# Redesigning a Nanobody Against a Barstar-Domain Protein

Target Trp40 is the residue to find first: a large aromatic side chain on a helix, at the centre of the surface the binder covers. The target is a barstar (barnase inhibitor) domain-containing protein from Chitinophaga; barstar itself is known for inhibiting the ribonuclease barnase. Around Trp40, the helices also offer Glu33, Phe36, Lys37, Asn41, Val45, Glu46, Tyr49 and Lys50. A neighbouring loop adds Leu55, Asp57, Asp58, Phe59 and Glu60. The site is therefore part greasy, part acidic.

The binder is a nanobody, a single antibody domain that makes contact mainly through three loops, CDR1 to CDR3. Residues are numbered sequentially along each chain, not by an antibody scheme.

Nobody has made or tested any of these binders: the structures and the effects on binding are all computed.

Target sequence: MRIIIATDTKDDIRKYSNNINHTLTGKQLDLDEEKFKHFWNSDIVERFYKITGKLIDDFETTIIDDDNDIFNLQKVIEKSTFSLLGSNLKNDLLLLISYARDRKSGIVFFF

Starting binder sequence: DVQLQASGGGSVQAGGSLRLSCVASQNVSSFLYMGWYRQVPGSQRERVALIIGDLSDYAGSVEGRFTISRDNAKNSIYLQMNNLKPEDSAVYYCRASSYSSYWGQGTQVTVSS

Predicted structure:
Amino acid sequence: MRIIIATDTKDDIRKYSNNINHTLTGKQLDLDEEKFKHFWNSDIVERFYKITGKLIDDFETTIIDDDNDIFNLQKVIEKSTFSLLGSNLKNDLLLLISYARDRKSGIVFFF
Amino acid sequence: DVQLQASGGGSVQAGGSLRLSCVASQNVSSFLYMGWYRQVPGSQRERVALIIGDLSDYAGSVEGRFTISRDNAKNSIYLQMNNLKPEDSAVYYCRASSYSSYWGQGTQVTVSS
Repeated sequence: MRIIIATDTKDDIRKYSNNINHTLTGKQLDLDEEKFKHFWNSDIVERFYKITGKLIDDFETTIIDDDNDIFNLQKVIEKSTFSLLGSNLKNDLLLLISYARDRKSGIVFFF
Repeated sequence: DVQLQASGGGSVQAGGSLRLSCVASQNVSSFLYMGWYRQVPGSQRERVALIIGDLSDYAGSVEGRFTISRDNAKNSIYLQMNNLKPEDSAVYYCRASSYSSYWGQGTQVTVSS
């Protein structure tokens, strides 16, 4: 199962980093296989890497907690080209990112 | 169903060079990214090189000595390893990511002092 969490606080991420058993709280987006395929076939991961040097990975959990990186993630998603099947996914991703930005928190990818 | 076949490992003296190859069963340009990882017994597998789009990146410990490359016509990526050191001894795995993550079987590199 693949999920993305925008945490309630940045401190929640620090607690998780110190103890992998810590349960993150915040807004969660679940990706079924079709949604994940749309995300992974998009240009988001490559473009985000080019701007930030950070790899959103499907092998290890990825934490994005720098405010500039979260801003750049939002911009990459806004400019991404999604198929019609992926249109709700784009909006869901942008709402998730807005949640983290409003709180100056972070985003965790469990892919 | 993606398969990756890694080769080119072997034994070499410190300061020597080796070139690893990884042949994919599908077009390597169809992967989001590919990379080389290595593992010594008792340690976690670590990424040493990444190719994503037209960018390449390296772990600090190998930067300047290793070069990753892609040959789309041969459905292959390579790792040129120069100025090898004993601490580079490990099993090297290639990896590709598209819809799922795929791993080669590994190839042993042994660098003697």

Each step applies one or two mutations to the baseline, the best design so far. A mutation is carried forward only if the prediction improves.

## 1. S56T and D57V

Both mutations sit in CDR2. Binder Ser56 has no steady contact with the target, while binder Asp57 hydrogen-bonds to target Tyr49 and packs against it.

The S56T, D57V variant is set against the baseline, and its predicted binding to the target is found to be far superior. It becomes the new baseline. Thr56 still has no steady contact, and Val57 keeps the packing on Tyr49 without the hydrogen bond. Elsewhere, the side chain of binder Tyr33 now hydrogen-bonds to the backbone of Trp40. A plausible reason is that a small apolar side chain suits the face of Tyr49 better than a charged one, though this step alone cannot divide the credit.

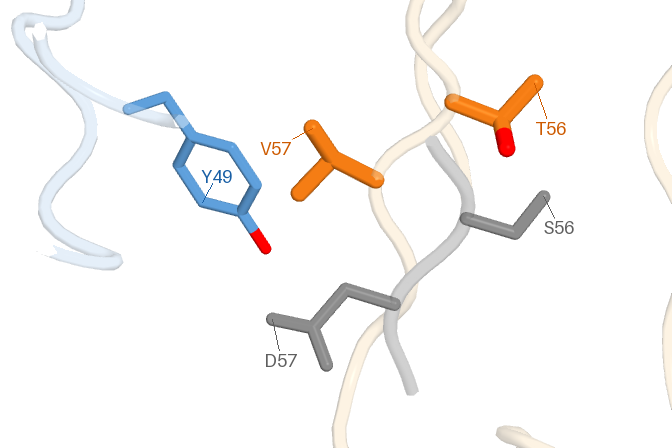
Close-up of D57V and S56T, with the old side chains in gray, the new ones in orange and target Tyr49 in blue. Here and below, any dashes link polar atoms that lie close in one sampled model; the description keeps to bonds found in a majority of the models.

## 2. L55K and Y99F

Binder Leu55, in CDR2, packs on target Glu46, Tyr49 and Lys50. Binder Tyr99, in CDR3, packs on Phe36 and Lys37, and its backbone hydrogen-bonds to target Arg2.

Carrying L55K and Y99F, the binder is predicted to be badly impaired in binding relative to the baseline, which stays as it was. The model does not place either new side chain with confidence, so no new contacts can be read. Lys55 would bring a positive charge close to target Lys50, which may hurt, but the pair leaves the blame undivided.

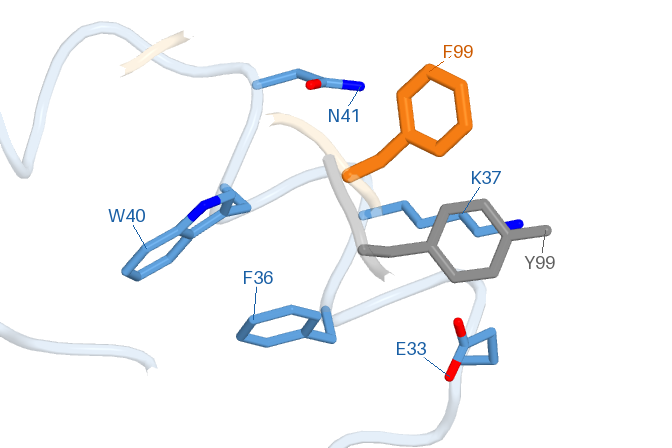
Close-up of Y99F, with target Glu33, Phe36, Lys37, Trp40 and Asn41.

## 3. S97N and Y99F

Y99F returns with a different partner, also in CDR3. Binder Ser97 hydrogen-bonds to target Asp58; Tyr99 has the contacts described in step 2.

Predicted affinity class for S97N with Y99F: severely compromised. The baseline is kept. Asn97 actually gains contacts, hydrogen-bonding to both Trp40 and Asp58 and packing on Trp40. Phe99 keeps only its packing on Lys37, and binder Leu32 loses its contact with Asn41. Perhaps the larger Asn97 crowds the loop, but the contacts do not settle which mutation does the harm.

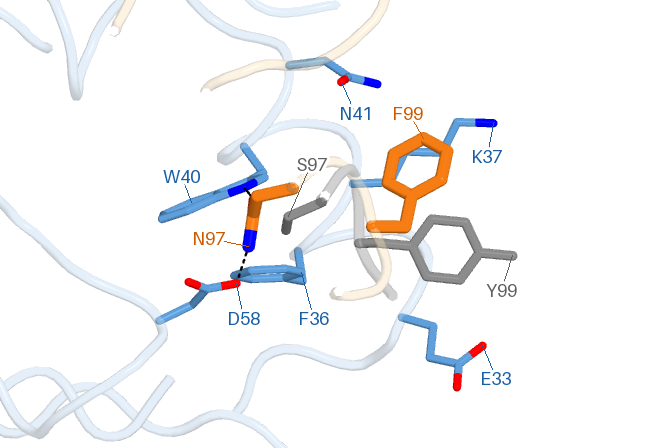
Close-up of Y99F and S97N, with target Glu33, Phe36, Lys37, Trp40, Asn41 and Asp58.

## 4. L55F

This step changes binder position 55 alone, replacing the leucine that packs on Glu46, Tyr49 and Lys50 with a larger aromatic residue.

The annotation for L55F reads: probably a worse binder, by prediction. The baseline does not change. Phe55 touches the same three target residues, and binder Ser97 even gains a hydrogen bond to Trp40, while Leu32 loses Asn41. The listed contacts explain little here; the ring may simply be too bulky for the space.

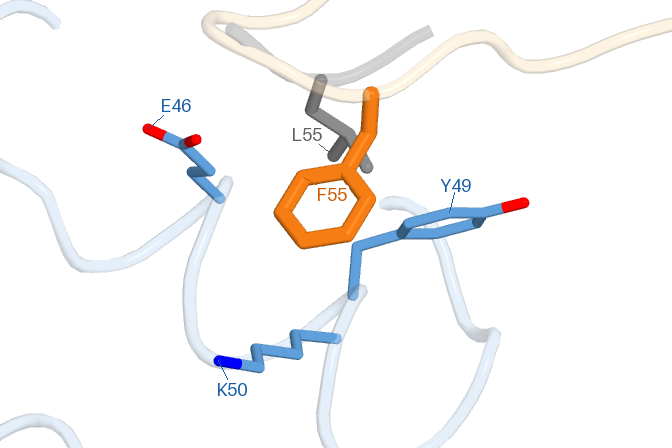
Close-up of L55F, with target Glu46, Tyr49 and Lys50.

## 5. L50P and D54E

Both positions are in CDR2. Binder Leu50 packs on target Leu55, and binder Asp54 makes only slight contact with target Glu46.

In the L50P, D54E variant, recognition of the target is predicted to be much poorer, and the baseline stands. Pro50 has no steady contact with the target, while Glu54 remains a marginal neighbour of Glu46. Two hydrogen bonds to Trp40 also vanish, one from the Tyr33 side chain and one from the Ser98 backbone. Proline is rigid and may disturb the loop, although the two mutations are not separated.

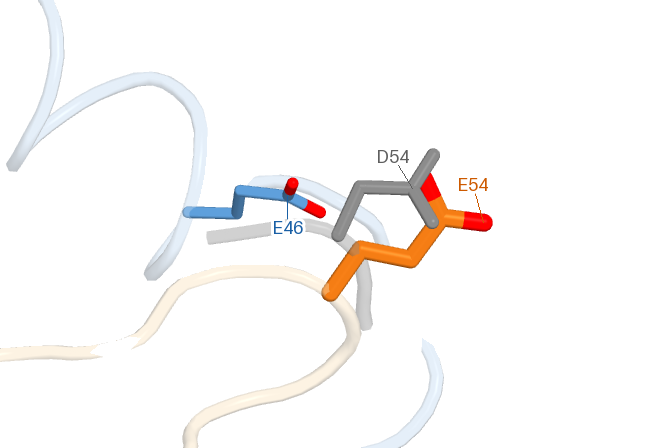
Close-up of D54E, with target Glu46.

## 6. Y33F

Binder Tyr33, in CDR1, packs on Trp40 and Val45, and its side chain hydrogen-bonds to the backbone of Trp40. The mutation removes only the hydroxyl group.

One would expect the Y33F variant, compared with the baseline, to bind the target far more weakly. The baseline is unchanged. Phe33 still packs on Trp40 but loses both Val45 and the hydrogen bond. Binder Leu32 moves onto Trp40, and binder Arg95 gains a salt bridge with target Asp57, yet the prediction still falls. Phenylalanine cannot replace the lost hydrogen bond, which is the likeliest reason.

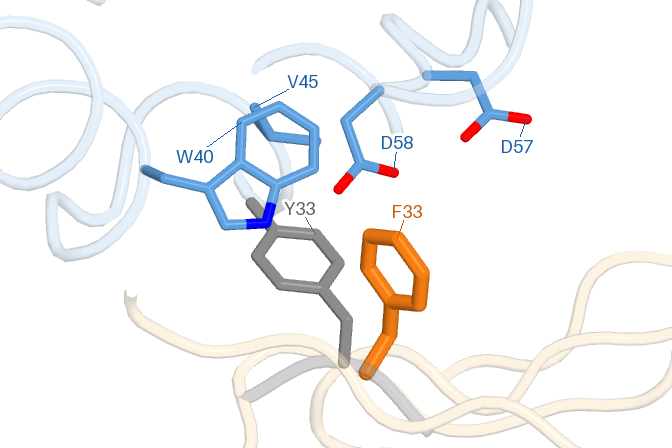
Close-up of Y33F, with target Trp40, Val45, Asp57 and Asp58.

## 7. I52N

Binder Ile52, in CDR2, brushes against target Val45, Glu46 and Leu55. The mutation swaps an apolar side chain for a polar one.

The I52N variant is set against the baseline, and its predicted binding to the target is found to be inferior. The baseline holds. Asn52 makes no steady contact, and Tyr33 loses its hydrogen bond to the Trp40 backbone. Binder Arg95 gains contacts with Asp58 and Phe59, without rescuing the prediction. Asparagine is probably too polar to replace isoleucine beside Val45 and Leu55.

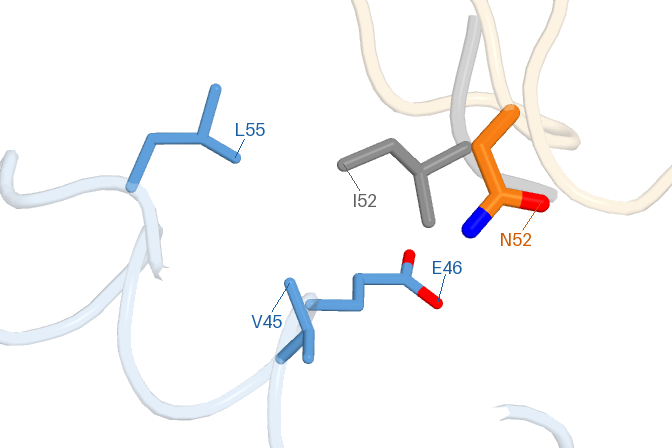
Close-up of I52N, with target Val45, Glu46 and Leu55.

## 8. S98N

Binder Ser98, in CDR3, hydrogen-bonds to Trp40 through its backbone, not its side chain.

Carrying S98N, the binder is predicted to be essentially unchanged in binding relative to the baseline. The mutation is not carried forward. Asn98 makes the same backbone hydrogen bond to Trp40. That fits the outcome: a contact made by the backbone can survive a change of side chain.

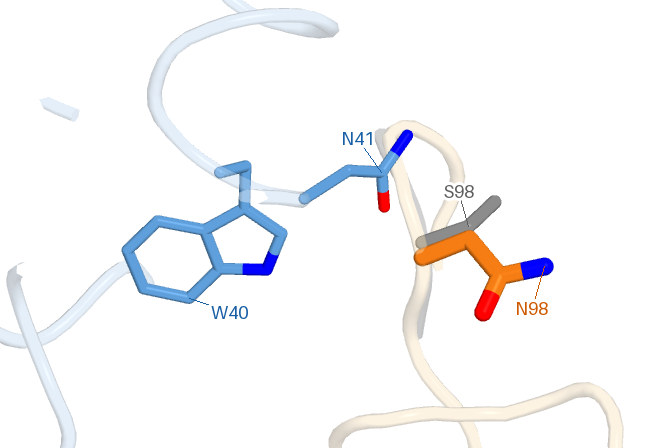
Close-up of S98N, with target Trp40 and Asn41.

## 9. Y33M

Position 33 is tested again, now with a flexible apolar side chain in place of the tyrosine that packs on Trp40 and Val45 and hydrogen-bonds to the Trp40 backbone.

Predicted affinity class for Y33M: compromised. The baseline remains. Met33 packs on Trp40 and target Leu55, and the backbone of binder Asp54 gains a hydrogen bond to Glu46. The Tyr33 hydrogen bond is gone, and binder Leu50 no longer packs on target Leu55. As with phenylalanine, methionine's side chain cannot supply the missing hydrogen bond. The contacts do not clearly explain why the predicted loss is smaller this time.

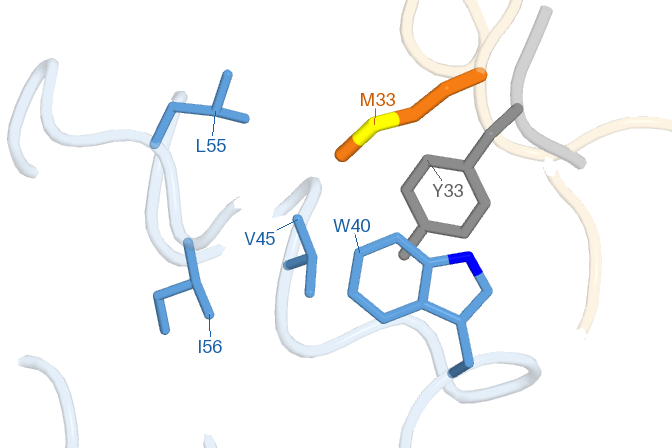
Close-up of Y33M, with target Trp40, Val45, Leu55 and Ile56.

## 10. Y33F and Y99P

Y33F is combined with a proline in CDR3. In the baseline, Tyr33 contacts Trp40 and Val45, while Tyr99 packs on Phe36 and Lys37 and bonds to Arg2 through its backbone.

The annotation for Y33F with Y99P reads: probably a much worse binder, by prediction. The baseline is retained. Neither new residue is placed reliably, so the contacts offer no explanation. Y33F alone already carries a large predicted penalty, so this result says little about proline at 99.

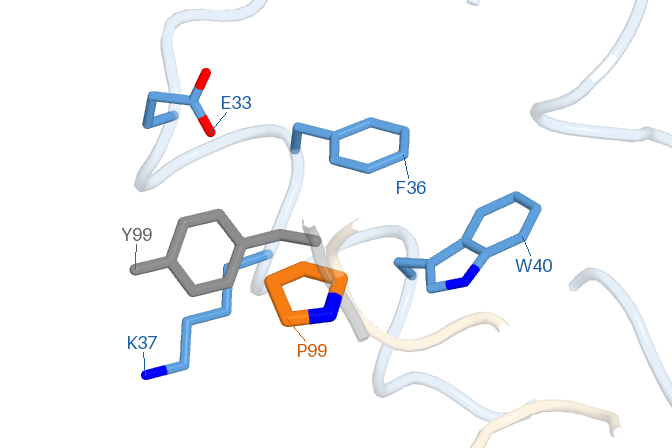
Close-up of Y99P, with target Glu33, Phe36, Lys37 and Trp40.

## 11. L50F and R95F

Binder Leu50 packs on target Leu55. Binder Arg95, in CDR3, forms a salt bridge with target Asp58. Both become phenylalanine.

In the L50F, R95F variant, recognition of the target is predicted to be much poorer, and the baseline stays. The modelled positions of both rings are too uncertain to interpret. Losing a positive charge opposite Asp58 is a reasonable suspect, but the effect of L50F cannot be separated from it.

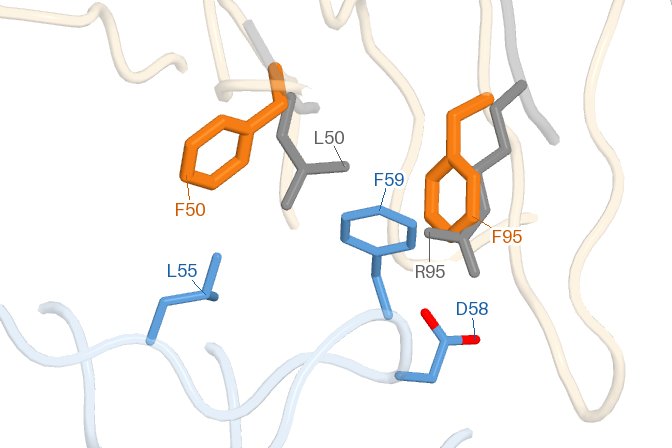
Close-up of L50F and R95F, with target Leu55, Asp58 and Phe59.

## 12. L55V and S98N

S98N returns, now with a smaller apolar residue at 55. Leu55 packs on Glu46, Tyr49 and Lys50; the Ser98 backbone hydrogen-bonds to Trp40.

One would expect the L55V, S98N variant, compared with the baseline, to bind the target more tightly. It becomes the new baseline. Val55 keeps all three packing partners, and Asn98 keeps its backbone hydrogen bond. Nearby, Ile52 packs on Glu46, the Asp54 backbone hydrogen-bonds to Glu46, and Tyr99 also reaches Glu33. Since S98N alone is predicted to be neutral, the compact valine is the likelier contributor, though the two may act together.

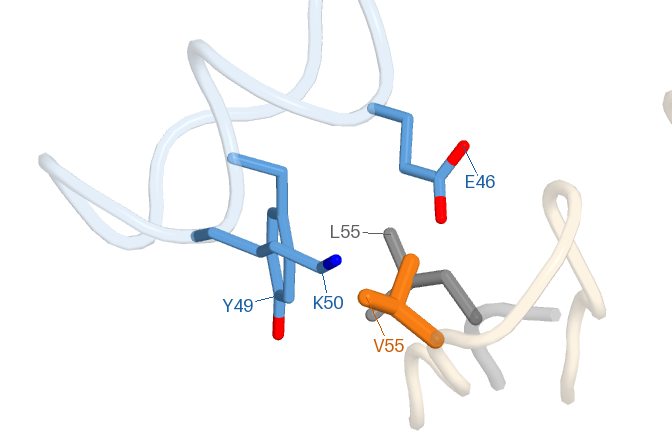
Close-up of L55V, with target Glu46, Tyr49 and Lys50.

## 13. V57D

This mutation restores the starting residue at binder position 57, where valine now packs on Tyr49.

The V57D variant is set against the baseline, and its predicted binding to the target is found to be far inferior. The baseline keeps Val57. Asp57 recovers its hydrogen bond to Tyr49 and still packs there, but Tyr33 loses its hydrogen bond to the Trp40 backbone, and binder Tyr37 loses Phe59. Isolated here, the position appears to prefer an apolar side chain to a charged one.

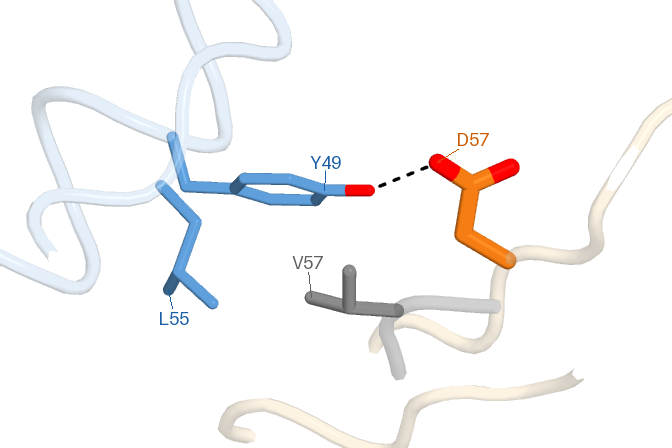
Close-up of V57D, with target Tyr49 and Leu55.

## 14. Y99G

Binder Tyr99 packs on Glu33, Phe36 and Lys37, and its backbone hydrogen-bonds to Arg2. Glycine removes the whole side chain.

Carrying Y99G, the binder is predicted to be improved in binding relative to the baseline, and it takes over that role. Gly99 only grazes Arg2, Phe36, Lys37 and Trp40. Its neighbours shift, however: the Asn98 backbone now hydrogen-bonds to Asn41 instead of Trp40, and binder Ser100 hydrogen-bonds to Lys37. Removing the bulk may let the loop settle closer to the helix.

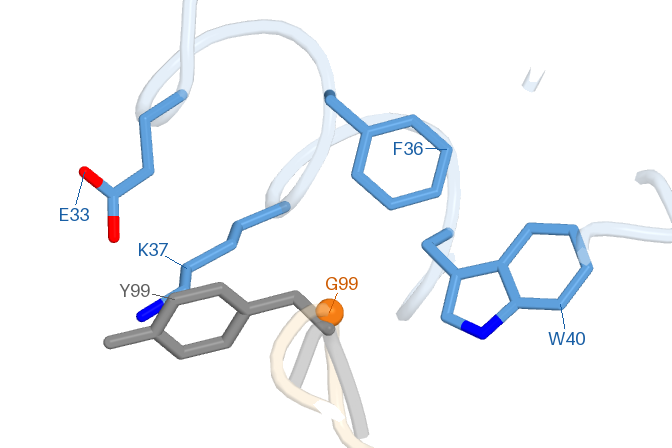
Close-up of Y99G, with target Glu33, Phe36, Lys37 and Trp40.

## 15. Y33I and V55R

Tyr33 still packs on Trp40 and Val45 and hydrogen-bonds to the Trp40 backbone. Val55 packs on Glu46, Tyr49 and Lys50.

Predicted affinity class for Y33I with V55R: severely compromised. The baseline is kept. Neither side chain has a trustworthy modelled position. Isoleucine, like phenylalanine and methionine, cannot make tyrosine's side-chain hydrogen bond, but Arg55 may contribute to the loss as well.

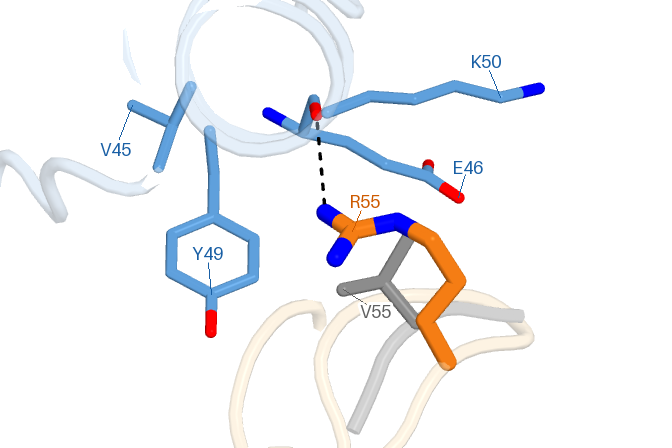
Close-up of V55R, with target Val45, Glu46, Tyr49 and Lys50.

## 16. Y33M and G99P

Y33M returns beside a second CDR3 mutation. Tyr33 has the contacts just described, and Gly99 lies lightly against Arg2, Phe36, Lys37 and Trp40.

The annotation for Y33M with G99P reads: probably a much worse binder, by prediction. The baseline stands. Met33 packs only on Trp40, while Pro99 packs on Phe36 and Lys37. The Ser97 hydrogen bond to Trp40 and the Asn98 backbone bond to Asn41 disappear. Rigid proline may hold the loop awkwardly, but Y33M is already unfavourable alone, in the earlier baseline.

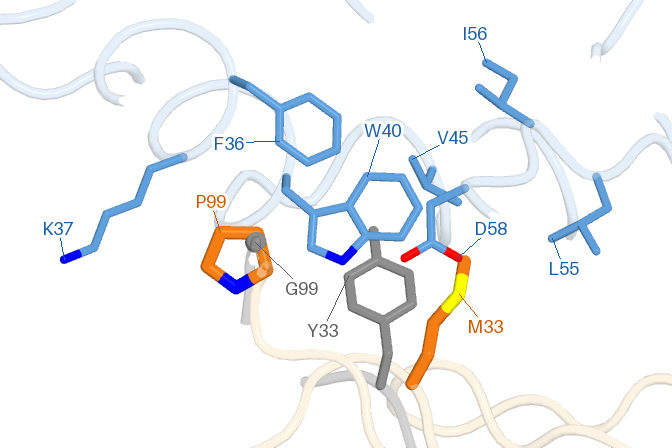
Close-up of G99P and Y33M, with target Phe36, Lys37, Trp40, Val45, Leu55, Ile56 and Asp58.

## 17. V57F

Binder Val57 packs on Tyr49. This mutation keeps the position apolar but makes it larger and aromatic.

In the V57F variant, recognition of the target is predicted to be poorer, so valine stays in the baseline. Phe57 packs on Tyr49 and also reaches target Leu55. The added contact does not explain the decline; excess bulk is a possible cause.

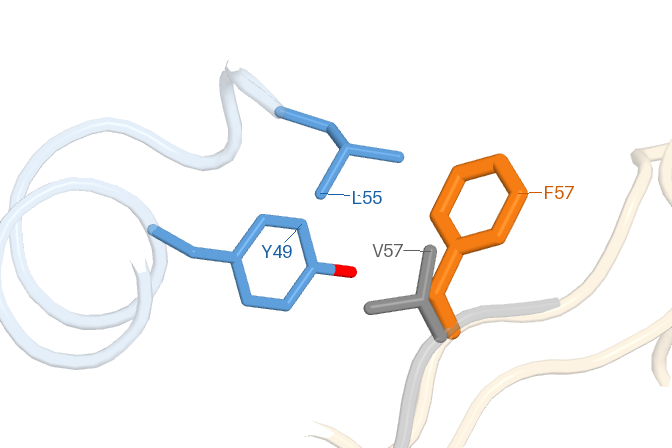
Close-up of V57F, with target Tyr49 and Leu55.

## 18. I52R and G99M

Binder Ile52 packs on Glu46, and Gly99 touches the target only lightly. Both receive longer side chains.

One would expect the I52R, G99M variant, compared with the baseline, to bind the target more weakly. The baseline is unchanged. Arg52 forms a salt bridge with Glu46 and hydrogen-bonds to the backbones of Trp40 and Ser42, while Met99 packs on Phe36 and Lys37. Yet Tyr33 loses its hydrogen bond to the Trp40 backbone, which may outweigh the gains. The separate effects remain unknown.

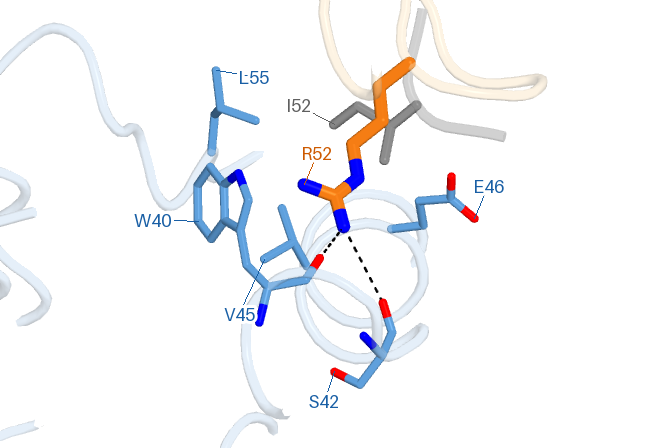
Close-up of I52R, with target Trp40, Ser42, Val45, Glu46 and Leu55.

## The final design

The best design is the baseline set in step 14. It carries S56T, D57V, L55V, S98N and Y99G, and is predicted to bind far better than the starting nanobody.

Final binder sequence: DVQLQASGGGSVQAGGSLRLSCVASQNVSSFLYMGWYRQVPGSQRERVALIIGDVTVYAGSVEGRFTISRDNAKNSIYLQMNNLKPEDSAVYYCRASNGSSYWGQGTQVTVSS

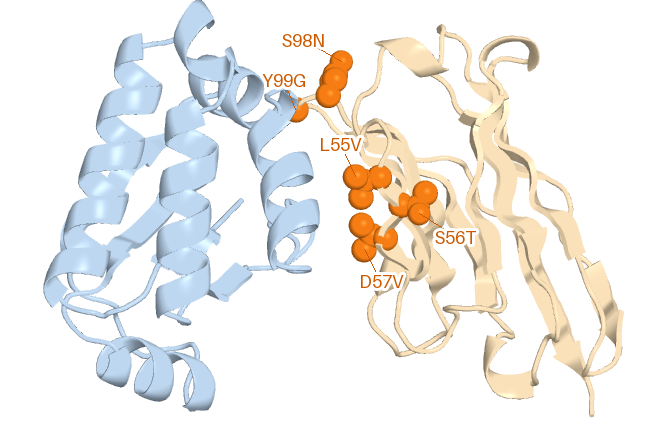
The whole final complex, with the target in pale blue, the binder in pale orange and the side chains that differ from the start as orange spheres.

## What this target wants from a binder

The predictions favor a tyrosine at binder position 33, able both to pack on Trp40 and to hydrogen-bond to its backbone. Phenylalanine and methionine each lose ground alone, and isoleucine appears only in a failing pair.

In CDR2, they favor compact, apolar side chains. Valine at 57 suits Tyr49 better than aspartate or phenylalanine. At 55, phenylalanine is worse than leucine, and valine looks best, though it arrives with S98N; lysine and arginine there appear only in poor pairs. Isoleucine at 52 is preferred to asparagine, while arginine is untested alone.

In CDR3, glycine at 99 outperforms tyrosine, which shows that more packing is not always better. Phenylalanine, proline and methionine at 99 are seen only in pairs that fall short, so their own effects stay open. Position 98 tolerates serine or asparagine, consistent with its contact coming from the backbone.

The acidic loop calls for positive charge: in the final model, binder Arg95 pairs with Asp58, and binder Arg47 with Asp57 and Glu60. Keeping both is sensible, although Arg95 is changed only alongside Leu50, and Arg47 never. Proline at 50 or 99 is best treated with caution, since every pair containing it does poorly. Above all, a new contact should be weighed against what it displaces, especially the Tyr33 hydrogen bond to Trp40.